The target is the iron-sulfur cluster co-chaperone HscB C-terminal domain-containing protein from Chitinophaga.

Target sequence: MEAMIVYWCLDRMLQHYCKFAFLQNQMEVLKRFEGLMGPGEKYPLPEIFMSEMLELNSQLFELENCGDEAAVLQLGSRISGWMQHLAEDVEPALAAFENSRASQGQITLLKECFVKLKYLLRIQQRISTFATRDKAS

Starting minibinder sequence: PPSLAQRLLDYLRGKRRLSPDDLRDLLDIFGPDDPDYAIEFLEDYAASTGASESPVRELIAAFRAFAEQ

Modelled complex:
Amino acid sequence: MEAMIVYWCLDRMLQHYCKFAFLQNQMEVLKRFEGLMGPGEKYPLPEIFMSEMLELNSQLFELENCGDEAAVLQLGSRISGWMQHLAEDVEPALAAFENSRASQGQITLLKECFVKLKYLLRIQQRISTFATRDKAS
Amino acid sequence: PPSLAQRLLDYLRGKRRLSPDDLRDLLDIFGPDDPDYAIEFLEDYAASTGASESPVRELIAAFRAFAEQ
Repeated sequence: MEAMIVYWCLDRMLQHYCKFAFLQNQMEVLKRFEGLMGPGEKYPLPEIFMSEMLELNSQLFELENCGDEAAVLQLGSRISGWMQHLAEDVEPALAAFENSRASQGQITLLKECFVKLKYLLRIQQRISTFATRDKAS
Repeated sequence: PPSLAQRLLDYLRGKRRLSPDDLRDLLDIFGPDDPDYAIEFLEDYAASTGASESPVRELIAAFRAFAEQ
């Protein structure tokens, strides 16, 4: 209860704590996919998705170099929305997988989702590292 | 000047050679702290383009060697 009031009153601290809680929450979602793909297993994604991932990494590199923290955090917010959408779309399949009842079609959907989430989370981890490094300076 | 994505696609399609600048840009973009994750991305990226196995192996070998320096 007190933590929610502190969030609104201590904007800098709340942003800091929200970033960490957010990253931890997304890591917990990825743990639900454990055992889905074997070692070295690949699930090919469309070229347009992979090109967008490369572009996002390039954009983040540029924003970090110019020190535009607001733009970095805005990019993080957009990626969070994308990850939430992906996770919501596969929730029934993910629940079925956790109960060892996922169909082959559900397994395929989960593999695609997992590989997408992995790349998006990597960008989020880099954003968190940048934001933490800047504040410690 | 062509984007890194266009340069990478042109290489994978046999239209250009890899340069040290290409490898440096890739390392900068992905960061030096986790080159294995960058390699995983490059493998998936190349697979998404339908590239032949040989240029993909060459790309991975070149990036790995560059990242270790």

Every structure and every effect on binding described here is computed, not measured.

Problem: What happens when the binder swaps I to L at position 29 (helix 2) and Y to H at position 45 (helix 3)?

Solution: Predicted affinity is far lower, and the starting design remains the incumbent. Its I29 lies against target N57, S58 and F61, while its Y45 covers target M50 and S51. The variant cannot be placed reliably, so either leucine's different branching or histidine's smaller, more polar ring could be responsible.

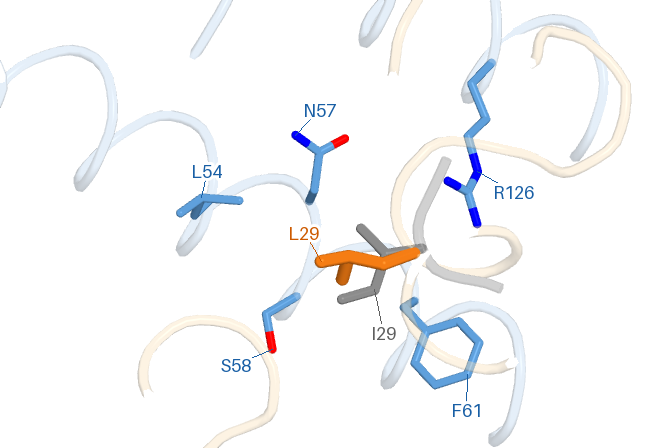
I to L at position 29 near target N57, S58 and F61, with the old side chain gray, the new one orange and target residues blue. These views use one predicted model apiece and draw its polar contacts as dashes; a bond that most other predictions lack is treated as absent in the text.

Problem: How does the binder fare with D to S at position 28 (helix 2), plus Y to Q at 37 and F to A at 41 (helix 3)?

Solution: These swaps are predicted to weaken binding greatly and are dropped. In the incumbent, D28 meets target F61, Y37 meets target R122, and F41 sits among target M50, M53, L54 and Y119. No dependable complex emerges, plausibly because alanine leaves that hydrophobic patch unfilled.

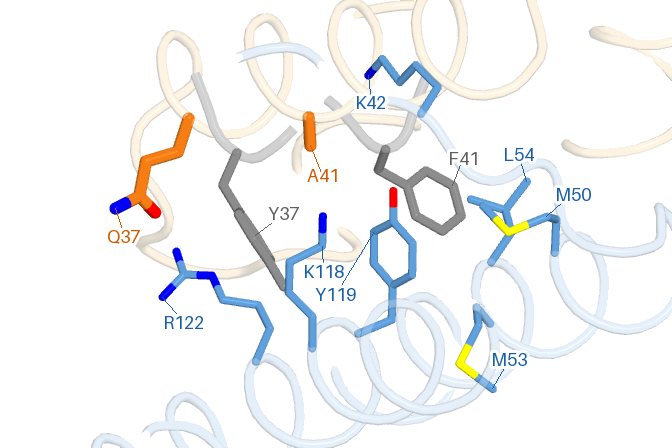
F to A at position 41 and Y to Q at 37, overlaid on the earlier pose near target M50, Y119 and R122.

Problem: What follows from L to V at binder position 9 (helix 1) and T to V at 49 (helix 3)?

Solution: The pair is predicted to boost binding, and this becomes the incumbent. Both positions touch target E47 before and after, and binder Y45 now also reaches target L54. Compact, nonpolar valines may fit well against the carbon portion of the glutamate, though their separate contributions are unknown.

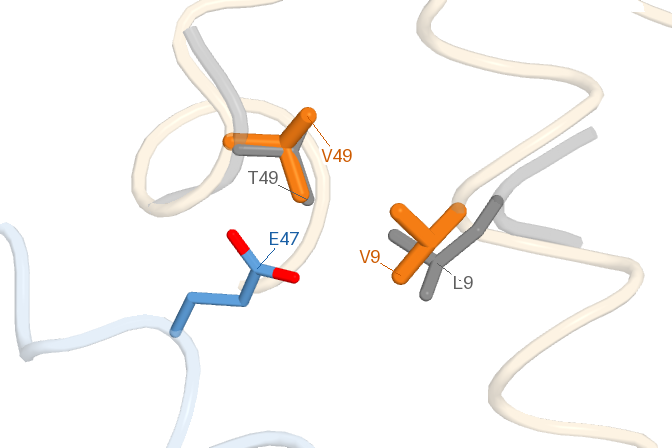
T to V at position 49 and L to V at 9, beside target E47.

Problem: What is the effect of L to M at binder position 26 (helix 2), with F to L at 41 and D to V at 44 (helix 3)?

Solution: Predicted affinity is much lower, so the incumbent stays. Its L26 only grazes target L54, but its D44 forms a salt bridge with target K42 and a hydrogen bond with target Y119. Valine can make neither, and leucine lacks the broad ring of F41. The variant's placement is too uncertain to separate these possible causes.

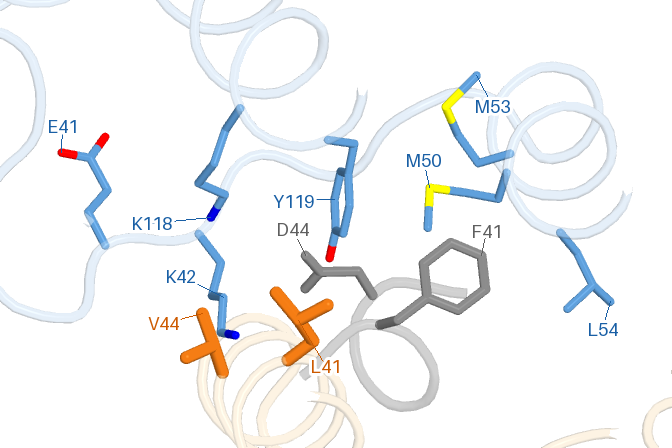
F to L at position 41 and D to V at 44, overlaid on the earlier pose near target K42, M50 and Y119.

Problem: How does the binder respond to A to S at position 5 (helix 1), D to S at 34 (a loop) and E to K at 43 (helix 3)?

Solution: Predicted affinity is about unchanged, and the swaps are not kept. Binder S5 makes firmer contact with target S51, but position 34 loses its salt bridge to target R122, and position 43 no longer brushes target K42. Binder E40 also loses its salt bridge to target K118. These charge pairs may be dispensable, or a gain may offset their loss.

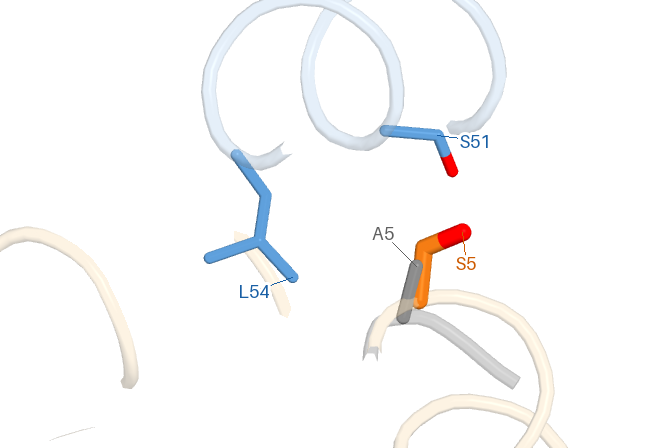
A to S at position 5, beside target S51 and L54.

Problem: What comes of R to H at binder position 13 (helix 1), with Y to G at 37 and V to A at 49 (helix 3)?

Solution: The set is predicted to diminish binding sharply and is discarded. Histidine loses arginine's salt bridge to target E47, and alanine hardly reaches that residue. Glycine gives up tyrosine's contact with target Y119 and most of that with R122, whose salt bridge to binder D34 also disappears. The shorter side chains probably leave too little touching the target.

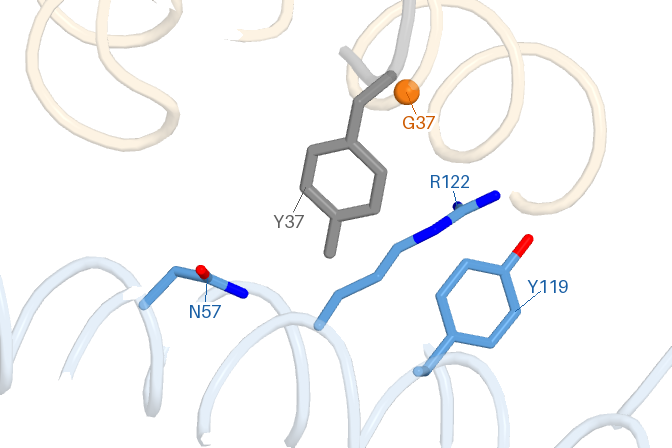
Y to G at position 37, near target Y119 and R122.

Problem: What about A to S at binder position 5 (helix 1), D to N at 28 (helix 2) and D to Q at 44 (helix 3)?

Solution: Predicted affinity is higher, giving a new incumbent. Binder S5 and N28 keep much the same contacts as their predecessors. Q44 trades the bonds to target K42 and Y119 for a hydrogen bond to the backbone of target Y43, and rests against L45, M50 and Y119. Binder S48 also bonds to the backbone of target L45. Glutamine's longer, neutral side chain may suit this loop, though it is not tested alone.

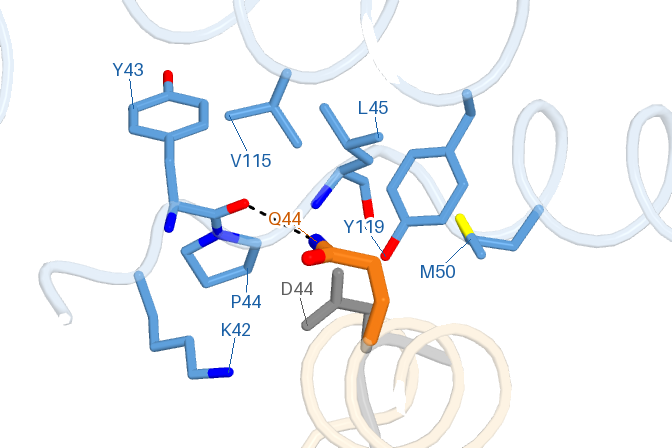
D to Q at position 44, near target Y43, L45, M50 and Y119.

Problem: How does the binder do with F to H at position 30 (helix 2), plus Y to K at 45 and A to Y at 47 (helix 3)?

Solution: A large drop in affinity is predicted, and the incumbent stands. Its F30 and Y45 both cover target L54, while its A47 skims target P44. The variant has no trustworthy placement. Polar and charged side chains likely suit the leucine poorly, and the added tyrosine may crowd the loop.

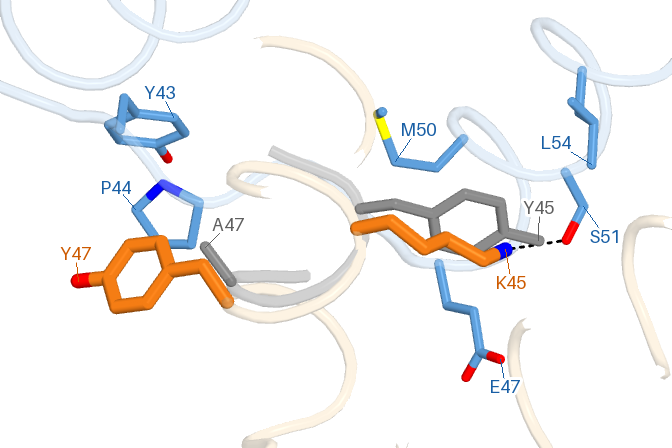
Y to K at position 45 and A to Y at 47, near target P44, M50 and L54.

Problem: What results from L to Y at binder position 4 (helix 1), with E to L at 40 and F to G at 41 (helix 3)?

Solution: This combination is predicted to weaken binding severely and is set aside. In the incumbent, L4 only brushes target L54, as E40 does target K118 and Y119. No clear binding arrangement is found. Glycine is the likeliest cause, since it removes the central ring and tends to destabilize helices.

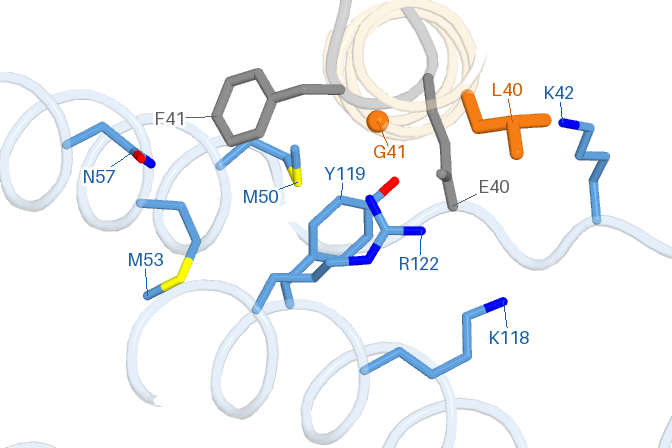
F to G at position 41 and E to L at 40, overlaid on the earlier pose near target M50, K118 and Y119.

Problem: What do S to T at binder position 3 (a loop) and Y to F at 37 (helix 3) do?

Solution: Predicted affinity is lower, so neither is carried forward. Position 3 has no lasting target contact either way, and F37 meets target Y119 and R122 just as tyrosine does. The contacts do not explain the decline.

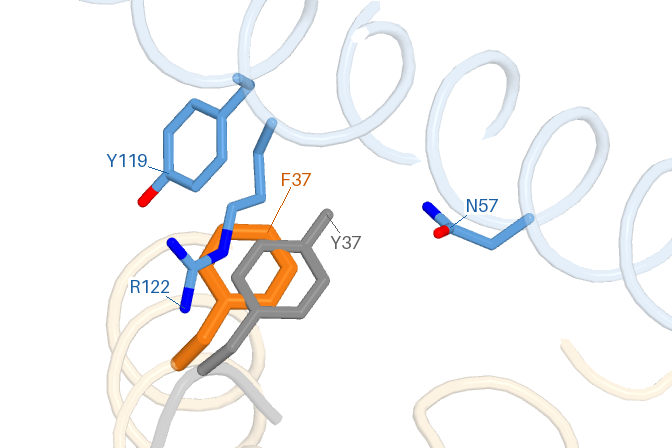
Y to F at position 37, near target Y119 and R122.

Problem: What happens with I to A at binder position 29 (helix 2), plus Y to F at both 37 and 45 (helix 3)?

Solution: Predicted binding holds roughly steady, and the incumbent is retained. Binder A29 loses target L54 but keeps N57, S58 and the backbone hydrogen bond to R126. Both rings keep their neighbours, although F45 cannot hydrogen bond to target S51 as tyrosine does. New contacts from binder L4 and S5 to target L54 and E55 may balance the losses.

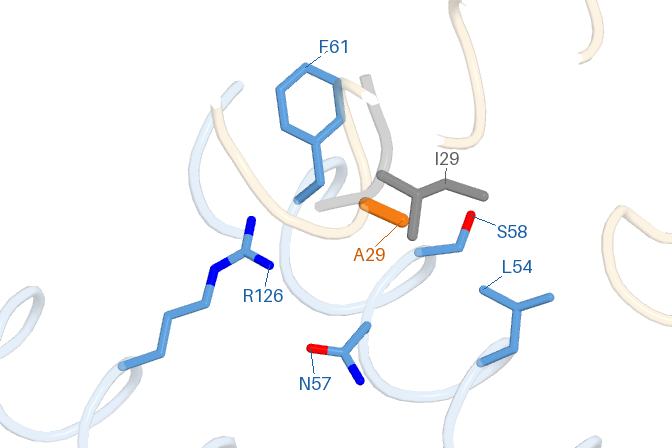
I to A at position 29, near target L54, N57, S58 and R126.

Problem: What is the outcome of L to R at binder position 26 (helix 2), with Y to R at 37 and A to P at 47 (helix 3)?

Solution: Predicted affinity is far lower, and the swaps are rejected. The complex cannot be modelled with confidence. Arginines would put positive charge near hydrophobic target L54 and like-charged target R122, while proline could disrupt helix 3.

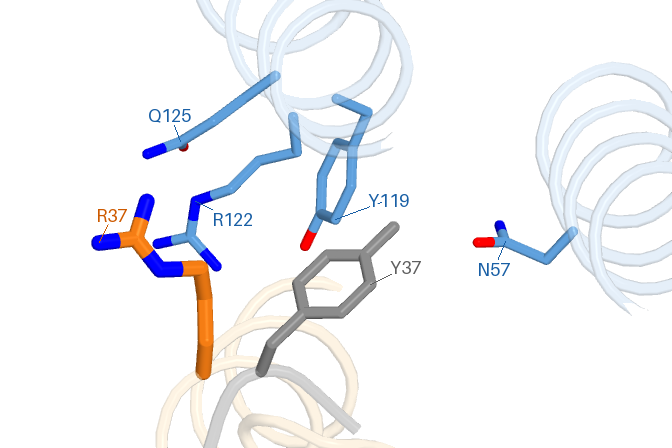
Y to R at position 37, overlaid on the earlier pose near target Y119 and R122.

Problem: How does the binder fare with I to A at position 29 and F to L at 30 (helix 2), plus Y to F at 45 (helix 3)?

Solution: Together they are predicted to strengthen binding, and the variant becomes the incumbent. Binder L30 keeps target L54 but releases N57, while A29 and F45 behave as in the earlier trial that paired them. Binder S3 and the L4 backbone gain hydrogen bonds to target E55, and L4 settles against L54. Smaller side chains may let helix 1 sit closer. Relative to that earlier trial, the benefit could come from L30, from keeping Y37, or both.

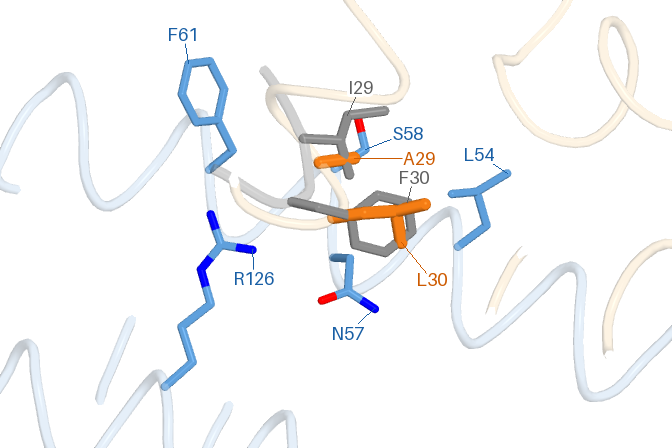
I to A at position 29 and F to L at 30, near target L54, N57 and S58.

Problem: What follows from R to K at binder position 13 (helix 1), L to H at 26 (helix 2) and F to L at 41 (helix 3)?

Solution: These are predicted to diminish binding greatly and are not adopted. In the incumbent, R13 pairs with target E47 and L26 contacts target L54. Lysine keeps the charge, so histidine's polarity and the lost F41 ring seem likelier causes, but the variant gives no reliable structure to check.

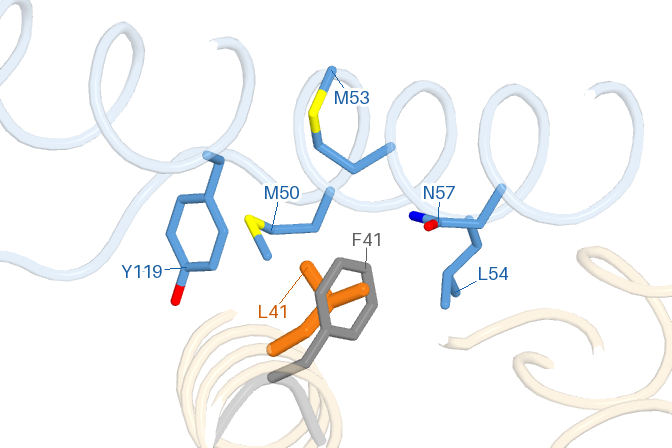
F to L at position 41, near target M50, M53, L54 and Y119.

Problem: What is the effect of L to F at binder position 4 and V to T at 9, both in helix 1?

Solution: Predicted affinity is lower, leaving the incumbent in place. Binder F4 keeps leucine's contacts with target L54 and E55, but T9 only grazes target E47. Binder S5 and L26 lose target L54, and F45 loses target S51. The bulkier ring or the more polar threonine may loosen the fit.

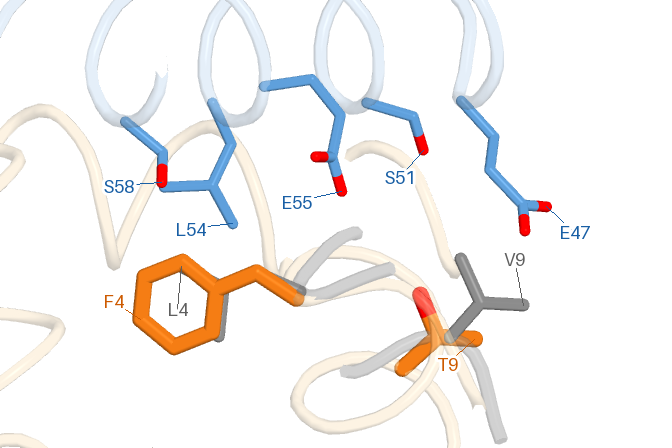
L to F at position 4 and V to T at 9, near target E47, L54 and E55.

Problem: What comes of E to W at binder position 40 and F to I at 41, both in helix 3?

Solution: The pair is predicted to weaken binding markedly and is dropped. The incumbent's E40 only skims target Y119, and the variant finds no convincing placement. Tryptophan may crowd that edge, and branched isoleucine may fill the hydrophobic patch less well than a flat ring.

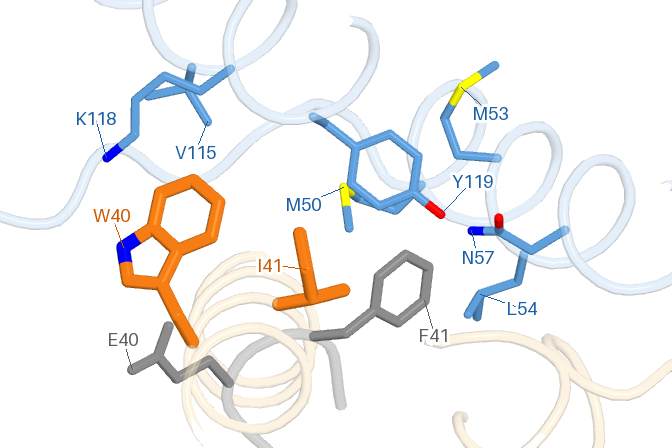
F to I at position 41 and E to W at 40, near target M50, M53 and Y119.

The best design overall has far higher predicted affinity than the start. It carries S5, V9, N28, A29, L30, Q44, F45 and V49.

Final sequence: PPSLSQRLVDYLRGKRRLSPDDLRDLLNALGPDDPDYAIEFLEQFAASVGASESPVRELIAAFRAFAEQ

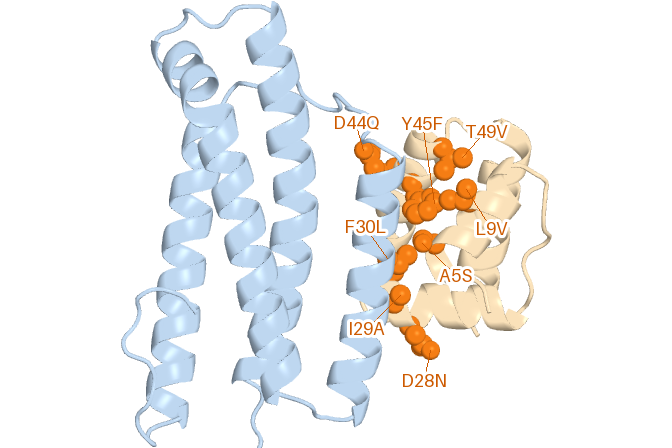
The whole final complex, with the target pale blue, the binder pale orange and side chains that differ from the start as orange spheres.

The predictions favor a hydrophobic center over target M50, M53, L54 and Y119, built from binder F41 and F45 with leucines at 4, 26 and 30. Every variant lacking F41 has much lower predicted affinity, although each also carries other swaps.

Around that center, they favor binder R13 and compact nonpolar residues at 9 and 49 beside target E47, serines at 3 and 5 bonding to target E55, and neutral Q44 reaching the backbone of target Y43. Binder Y37 is best kept against target R122, while alanine suffices at 29, where the bond to target R126 uses the backbone. Combinations that put polar or charged side chains at binder 26, 30 or 45, or glycine or proline in helix 3, are the ones to avoid.